Mutating a minibinder against a carboxymuconolactone decarboxylase-like protein

The target is a bacterial carboxymuconolactone decarboxylase-like domain-containing protein, possibly just one domain of it.

Target sequence: MSDDADLKELTRRTARRLFHSLPAGSVGYETWKRFDKTLARELSMFFTGRLYSREVISQQQRELCAVASLTVLHRPHELHAHIHAALNVGASRQQVAEVIFQQVTYGGMPVVVAALDVYARVLGERGEPFPAEEAEPRPPRAGHPRTEPGSRSPLQ

Starting binder sequence: SDDDDIDYMTPAQKEEFAELLDNASGTKEEKKAAILDFLINHFGMVDFIDKDEMSVEEVIQVVKEYTPDEKIIEKAKKFLNQ

Co-folded model of the target and the binder:
Amino acid sequence: MSDDADLKELTRRTARRLFHSLPAGSVGYETWKRFDKTLARELSMFFTGRLYSREVISQQQRELCAVASLTVLHRPHELHAHIHAALNVGASRQQVAEVIFQQVTYGGMPVVVAALDVYARVLGERGEPFPAEEAEPRPPRAGHPRTEPGSRSPLQ
Amino acid sequence: SDDDDIDYMTPAQKEEFAELLDNASGTKEEKKAAILDFLINHFGMVDFIDKDEMSVEEVIQVVKEYTPDEKIIEKAKKFLNQ
Repeated sequence: MSDDADLKELTRRTARRLFHSLPAGSVGYETWKRFDKTLARELSMFFTGRLYSREVISQQQRELCAVASLTVLHRPHELHAHIHAALNVGASRQQVAEVIFQQVTYGGMPVVVAALDVYARVLGERGEPFPAEEAEPRPPRAGHPRTEPGSRSPLQ
Repeated sequence: SDDDDIDYMTPAQKEEFAELLDNASGTKEEKKAAILDFLINHFGMVDFIDKDEMSVEEVIQVVKEYTPDEKIIEKAKKFLNQ
């Protein structure tokens, strides 16, 4: 198998892991393809295939770093794709929200509000609830109170 | 890896794909293109798929990358080998 075929396979695998949930037409290279399909493919193989497949940090760490950077830089188009990617590689919905919230420290309120609008759109596309809407664990059924005689701290 | 066992196709996508495989006809090249066009239209990240350069075996490999469902894979094999 040629080295070129290996890179194409790695690019497909990495793109699938990160971006399989994006709506049709949401791929970040779609505009490039309209001007030069060969160049767009070469760029995808380098960035998605060679760069984003590296595992020195986990894919979750990589995508949460991307979300933080794209929030502060105010890049909603790229942020949209990378929020999907973070969720796809196992970041929780609350973890993604937390990363975005933290950027108020570095980029101020407007970039965070814009990023949360992007995140709301991503959740809608995925059919997923907002983190604050997640069901709480079901409480135990009401029953006899568990009272253990003598289990209270003797040192009150 | 654990990624190779992930089923990226929803039940609705599998039903649509199976219908394509049951009903589409044409040359071997048209059948390969139909499968790859389905994947492009549903998954949106196929900048790197070389449609014109893929053998039947490579197209089957790409199907396996999106689903481990043996029923779907066997349908695709039959479709491409008719």

Every structure and effect below is computed, and none has been confirmed by experiment.

1. The first candidate is p.Met45Gly, in a binder loop where the methionine rests against the target's Ala15 and Arg16. The model expects binding to rise, so this becomes the incumbent. Glycine only grazes target Ala15, Phe19 and Val27. Since removing a side chain helps, the likely explanation is that space is tight here, and a small, flexible residue lets the loop settle against the target.

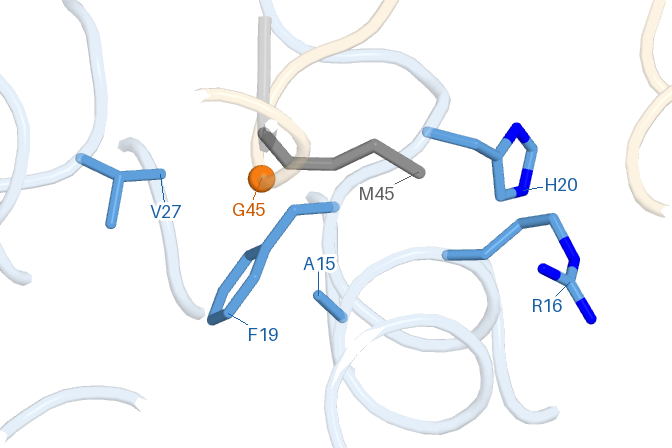
The site of p.Met45Gly with target Ala15, Arg16, Phe19, His20 and Val27, showing the old side chain in gray, the new residue in orange and the target's residues in blue. The close-ups each come from a single predicted structure, whose polar contacts are dashed; the discussion ignores those that don't recur across predictions.

2. Next is p.Phe43Met, in the same loop, where the phenylalanine leans on target His20. This probably impairs binding, going by the prediction, and the incumbent stays. Methionine still reaches His20, but the backbone hydrogen bond between binder Gly44 and target Leu22 disappears. In this setting, the rigid ring may help position the neighboring backbone.

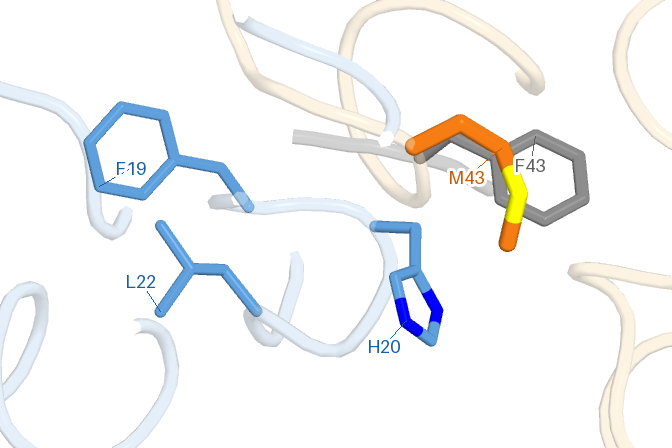
Binder p.Phe43Met beside target Phe19, His20 and Leu22.

3. The mutation p.Tyr66Gln changes a residue in the binder's third helix that lies against target Arg16. Think of it as a predicted downgrade to binding; it is dropped. Glutamine hardly reaches Arg16, and the bond from binder Gly44 to target Leu22 is again lost. An aromatic face is a good partner for arginine's flat, charged end, and a flexible amide is probably a poor substitute.

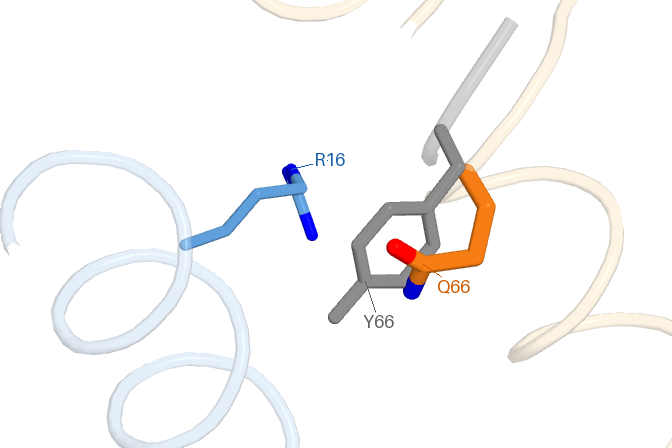
Binder p.Tyr66Gln beside target Arg16.

4. At the same position, p.Tyr66Trp replaces the tyrosine on target Arg16 with a larger ring system. The modelled binder holds the target more firmly and takes over as the incumbent. It sits somewhat differently, with tryptophan covering target His20 as well as Arg16, and binder Gly44 gains a backbone hydrogen bond to His20. Tryptophan beats tyrosine and tyrosine beats glutamine, which suggests that this spot rewards aromatic surface.

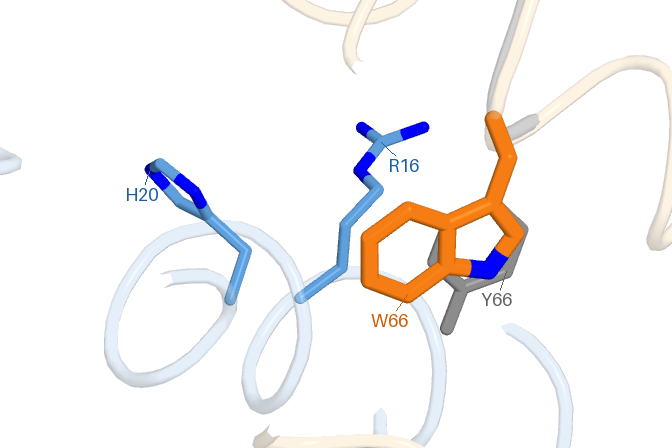
Binder p.Tyr66Trp beside target Arg16 and His20.

5. This candidate combines p.Phe43Tyr, p.Ile49Leu and p.Glu65Arg. Binder Phe43 now only brushes target His20, Leu22 and Ala24, while Ile49 nestles among target Lys8, Thr11, Arg41 and Met45. Binder Glu65, though close to the like-charged target Glu9, forms a salt bridge with Arg12, touches Arg13 and has a backbone-mediated hydrogen bond to Arg16. With these installed, the binder is predicted to be far inferior, and the set is discarded. The model cannot place it reliably, so there are no new contacts to read. Putting an arginine among the target's arginines is a plausible culprit, but no mutation is isolated here.

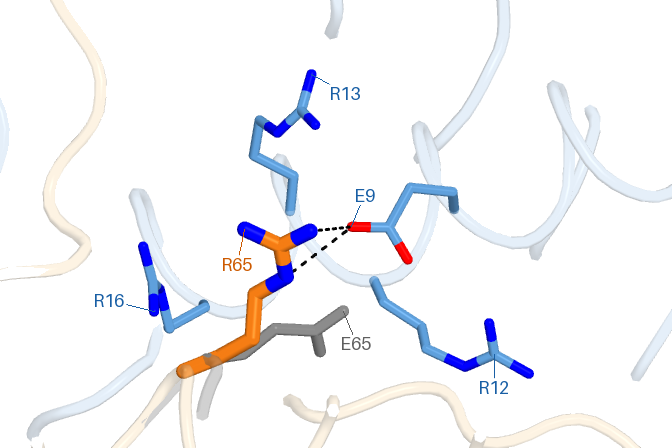
Binder p.Glu65Arg beside target Glu9, Arg12, Arg13 and Arg16.

6. With p.Ile49Phe, a ring replaces the loop isoleucine lying among target Lys8, Thr11, Arg41 and Met45. Following this mutation, computed binding is about unaltered, and the incumbent stands. Phenylalanine keeps those partners and adds target Ser44 as the binder repositions. Binder Asp47 gains a salt bridge to target Lys33, but binder Gly44 loses its bond to target His20 and binder Val62 leaves target Arg12. These and the other changes seem to cancel out.

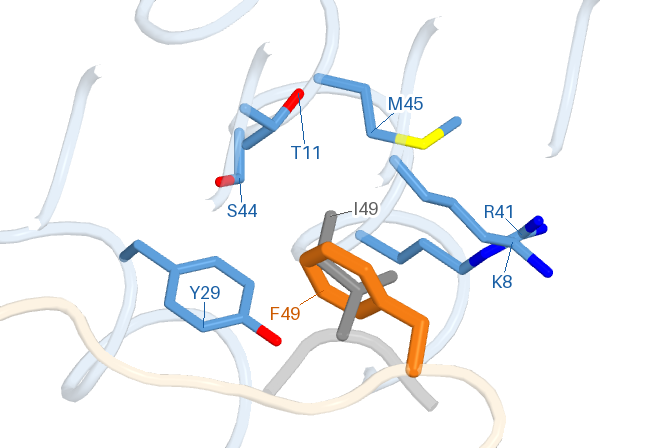
Binder p.Ile49Phe beside target Lys8, Thr11, Tyr29, Arg41, Ser44 and Met45.

7. Here p.Phe43Met, p.Asp47Asn and p.Glu70Lys come together. Binder Phe43 skims target His20, Leu22 and Ala24, Asp47 hydrogen-bonds to target Ser44, and Glu70, in the fourth helix, has no lasting contact. The model expects binding to rise, and all three enter the incumbent. Asn47 keeps the bond to Ser44 and settles against target Tyr29, Met43 lightly touches target Ala24 and Gly25, and Lys70 stays clear of the interface. Binder Gly44 gives up its backbone bonds to target His20 and Leu22, while binder Gly45 gains one to target Arg16. A neutral amide may sit beside Tyr29 more comfortably than a charge does, but the credit belongs to the set. Note that p.Phe43Met alone was unfavorable in an earlier background.

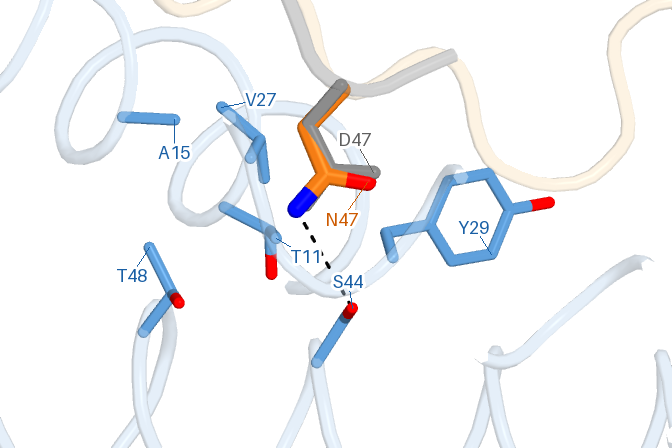
Binder p.Asp47Asn beside target Thr11, Ala15, Val27, Tyr29, Ser44 and Thr48.

8. The next set is p.Tyr8Trp, p.Phe48Gln and p.Glu65Tyr. Binder Tyr8 lies against target Arg16 and His20, Phe48 against target Arg12, and Glu65 now forms salt bridges with target Arg12 and Arg13. The prediction is that the set probably impairs binding, so it is left behind. Trp8 keeps the old partners, Gln48 adds contacts including hydrogen bonds to target Arg12, Tyr29 and Arg41, and Tyr65 hydrogen-bonds to target Glu9. However, position 65 loses its salt bridges, binder Gly45 its bond to Arg16, and binder Ile49 its contact with target Lys8 and Thr11. Those losses may outweigh the gains, though the blame cannot be divided up.

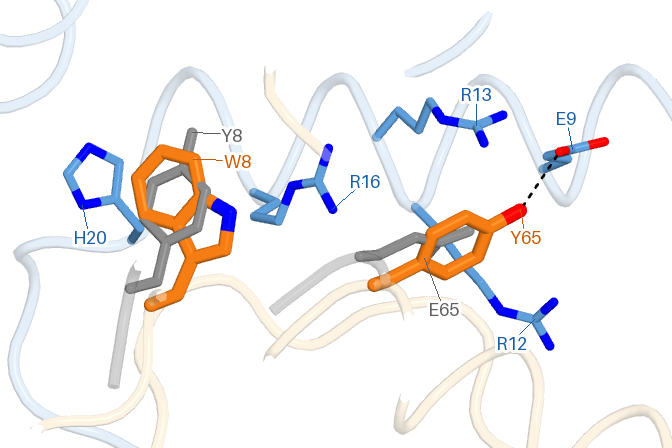
Binder p.Glu65Tyr and p.Tyr8Trp beside target Glu9, Arg12, Arg13, Arg16 and His20.

9. The mutation p.Gly45Tyr puts a ring where the binder's backbone hydrogen-bonds to the backbone of target Arg16 and Phe19. Think of it as a large predicted downgrade to binding, which is not kept. The binder moves, tyrosine merely grazes target Arg12, and binder Asn47 loses target Tyr29 and Ser44. Glycine outdoes both methionine and tyrosine here, probably because a bulky side chain obstructs the close approach of the backbones.

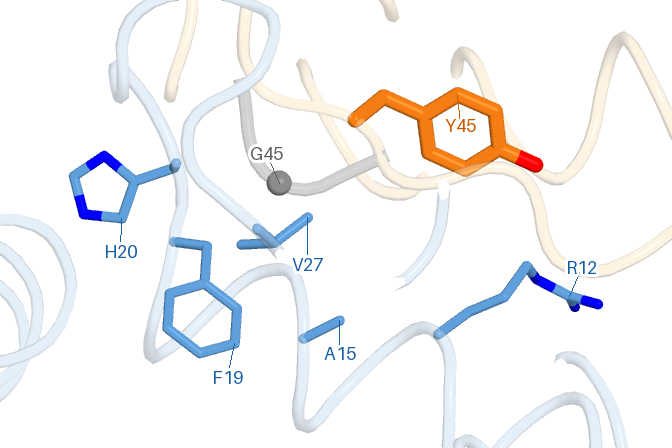
Binder p.Gly45Tyr with target Arg12, Ala15, Phe19, His20 and Val27.

10. In the third helix, p.Val62Arg replaces a valine that rests on target Arg12. The modelled binder holds the target less firmly, so valine stays. The new arginine still touches Arg12 but brings positive charge right up to it. The binder is displaced, binder Asp4 loses its salt bridges to target Arg13 and Arg16, and binder Gly45 loses its bond to Arg16. Repulsion is the likely cause, perhaps helped by the extra bulk.

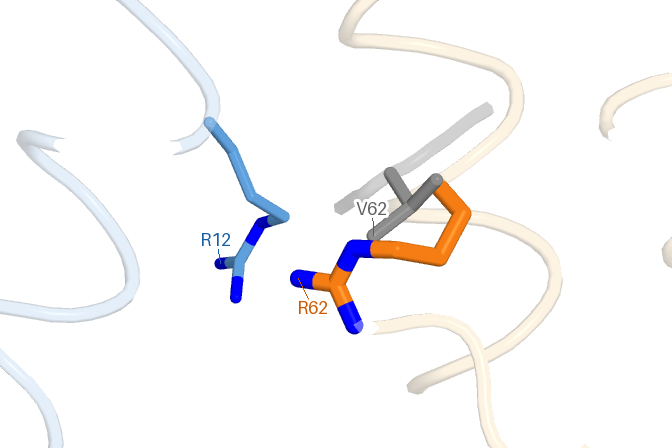
Binder p.Val62Arg beside target Arg12.

11. The mutation p.Ile40Gly falls in the binder's second helix, where isoleucine has only glancing contact with target Ala24, Gly25 and Glu30. With it installed, the binder is expected to prove far inferior, and the incumbent remains. Glycine makes no consistent contact, the binder changes position, and binder Gly45 loses its bonds to target Arg16 and Phe19. The isoleucine's own target contacts seem too slight to explain this. More likely, glycine loosens the helix leading into the binding loop.

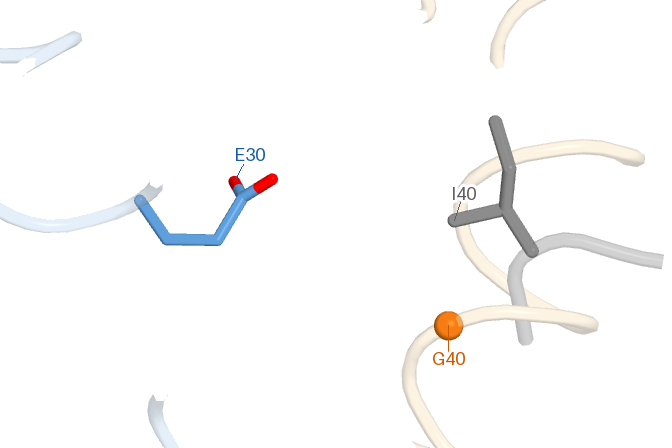
Binder p.Ile40Gly near target Glu30.

12. With p.Asn47Gln, the loop amide that touches target Tyr29 and hydrogen-bonds to target Ser44 grows by a carbon. Following this mutation, predicted binding is reduced, so asparagine is retained. Glutamine keeps these interactions and also reaches target Arg12 and Ala15, yet binder Gly45 loses its backbone bonds to target Arg16 and Phe19. The longer side chain may gain its contacts by pushing the loop out of place.

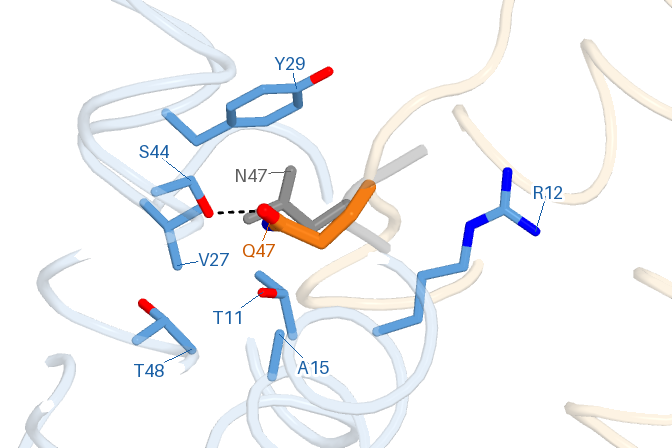
Binder p.Asn47Gln beside target Thr11, Arg12, Ala15, Val27, Tyr29, Ser44 and Thr48.

13. Now p.Ile49Phe returns on the current incumbent, whose isoleucine touches target Tyr29 as well as Lys8, Thr11, Arg41 and Met45. The model expects binding to fall, and the mutation is set aside. The ring trades Tyr29 for target Ser44, while binder Gly45 loses its bond to target Arg16 and binder Asp50 no longer rests against target Lys8. The same swap was neutral in candidate 6, so tolerance for a ring seems to depend on how the surrounding loop sits.

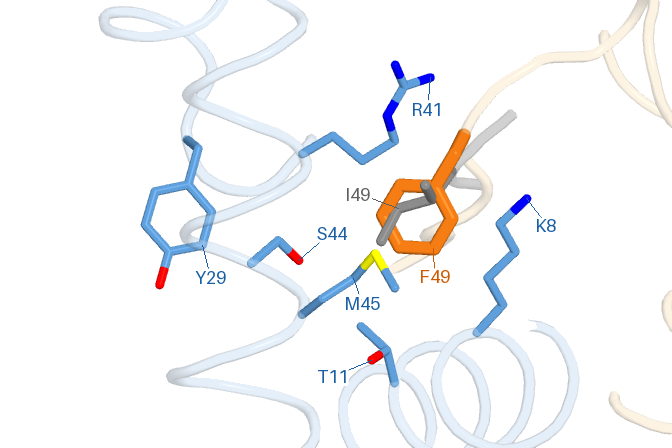
Binder p.Ile49Phe, in the updated background, beside target Lys8, Thr11, Tyr29, Arg41, Ser44 and Met45.

14. The mutation p.Glu65Asp shortens the acid that pairs with target Arg12 and Arg13 and has a backbone-mediated bond to Arg16. By the model's estimate, it probably impairs binding severely, so glutamate stays. Aspartate keeps only the bond to Arg16, and binder Asp4 loses its salt bridge to that arginine. Negative charge alone is apparently not enough: it also needs glutamate's reach. That fits the unfavorable sets with arginine or tyrosine here, neither of which can form those salt bridges.

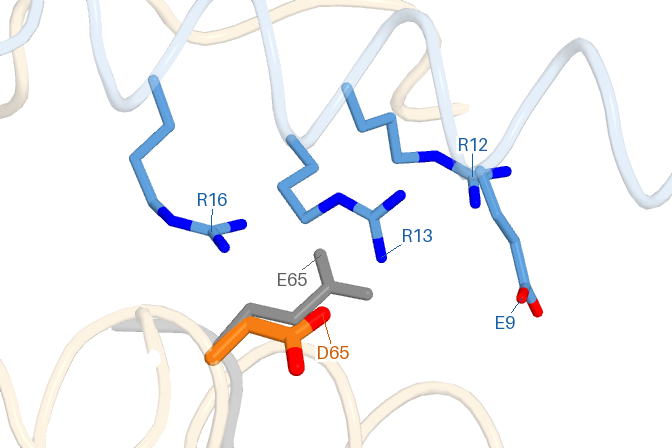
Binder p.Glu65Asp beside target Glu9, Arg12, Arg13 and Arg16.

15. With p.Tyr8Glu, an acid replaces the binder loop tyrosine lying against target Arg16 and His20. Think of it as a major predicted downgrade to binding, and the incumbent is unchanged. No dependable arrangement of the complex emerges. Although an acid near arginine looks attractive on paper, the ring probably supplies a flat surface, or supports the binder's own structure, in a way that glutamate cannot.

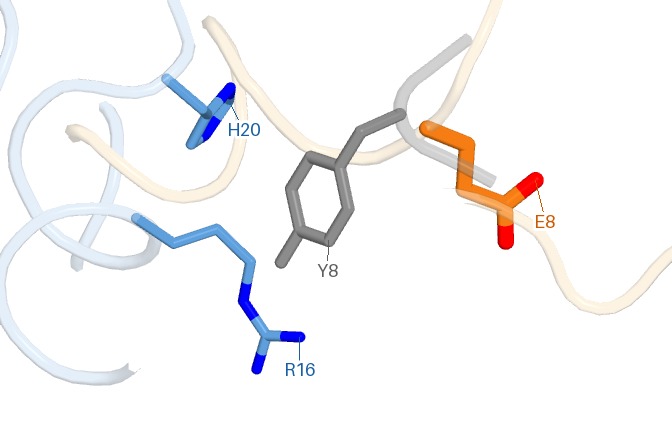
Binder p.Tyr8Glu beside target Arg16 and His20, with the variant laid onto the earlier design's pose.

16. This candidate joins p.Asp4Glu, p.Tyr8Arg and p.Ile49Leu. Binder Asp4 forms salt bridges with target Arg13 and Arg16, Tyr8 covers target Arg16 and His20, and Ile49 sits among target Lys8, Thr11, Tyr29, Arg41 and Met45. The modelled binder holds the target far less firmly, and none of these is adopted. Its placement is too uncertain to give contacts. Losing the ring at position 8 is a reasonable suspect, given candidate 15. However, p.Ile49Leu was also in candidate 5 and has not been tested alone, so it remains a suspect too.

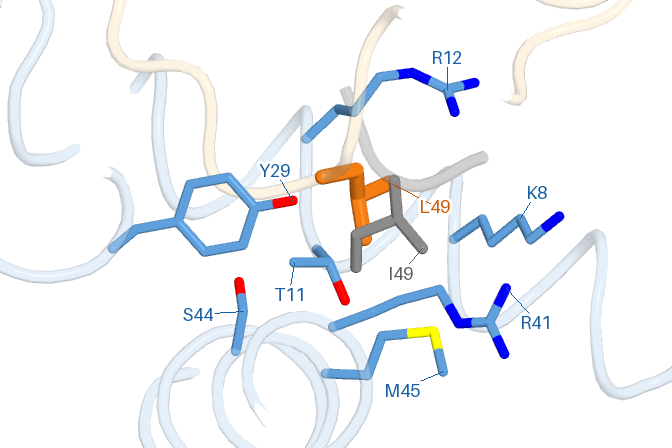
Binder p.Ile49Leu beside target Lys8, Thr11, Arg12, Tyr29, Arg41, Ser44 and Met45.

17. At the binder's N terminus, p.Ser1Gly removes a side chain that just brushes target Arg13 and Arg16. With it installed, the binder is predicted to be inferior, so serine stays. Glycine has no stable contact, binder Asp4 loses its salt bridges to those arginines, and binder Gly45 loses its bond to Arg16, although binder Glu65 gains a salt bridge there. A floppier terminus may present Asp4 less well, but the contacts leave the cause uncertain.

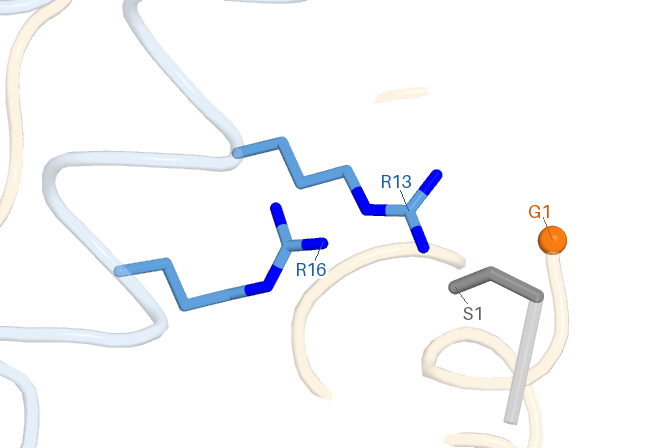
Binder p.Ser1Gly near target Arg13 and Arg16.

18. The mutation p.His42Met changes a residue in the second helix that only skims target Ala24. Following it, computed binding is sharply reduced, and the incumbent holds. The binder settles in a different position, with the Met42 backbone hydrogen-bonding to target Ser21 and Leu22. Meanwhile, binder Asp4 loses target Arg13 and Arg16, and binder Gly45 loses its bond to Arg16. Histidine may help set the path of the following loop, since its direct contact explains little.

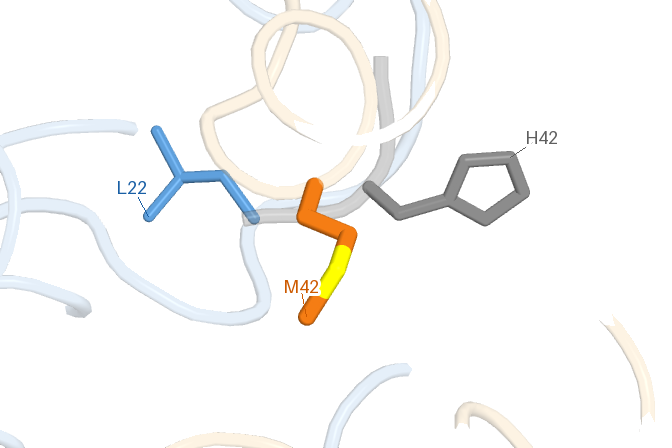
Binder p.His42Met near target Leu22, with the old binder laid onto the new pose.

The best design overall is candidate 7, which carries p.Phe43Met, p.Met45Gly, p.Asp47Asn, p.Tyr66Trp and p.Glu70Lys. It is predicted to bind far better than the starting design, and the model is confident of its interface.

Final binder sequence: SDDDDIDYMTPAQKEEFAELLDNASGTKEEKKAAILDFLINHMGGVNFIDKDEMSVEEVIQVVKEWTPDKKIIEKAKKFLNQ

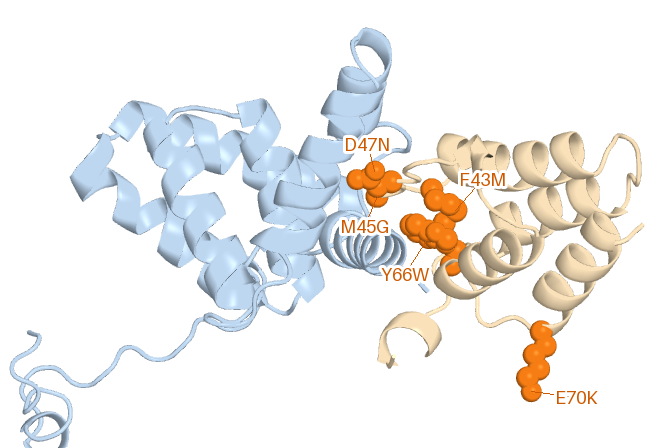
The whole final complex, with the target in pale blue, the binder in pale orange and the side chains that differ from the start as orange spheres.

So what does this target want? Much of the site is a positively charged helix bearing Lys8, Arg12, Arg13, Arg16 and Arg17, and the predictions favor meeting it with well-placed acids. Binder Asp3 pairs with target Arg17, Asp4 with Arg13 and Arg16, and Asp50 with Lys8 and Arg41. Binder position 65 does best with glutamate, which is long enough to reach target Arg12 and Arg13.

The predictions also favor aromatic rings over target Arg16 and His20, with tyrosine at binder position 8 and tryptophan at 66. Binder Phe48 and Val62 give target Arg12 a nonpolar surface to lie on. In the binder's central loop, the preference is for glycine at 45, allowing backbone bonds to target Arg16 and Phe19, a short hydrogen-bonding residue such as asparagine at 47, and isoleucine at 49 among target Lys8, Thr11, Tyr29, Arg41 and Met45.

On the binder, the predictions argue against bulk at 45, extra length at 47, a shorter acid at 65, positive charge next to target Arg12, and trading the rings at 8 or 66 for flexible polar side chains. They also favor keeping Ser1, Ile40 and His42, despite how little these touch the target. Added contacts are no guarantee of a gain, especially when they cost the Gly45 backbone bonds or the established salt bridges.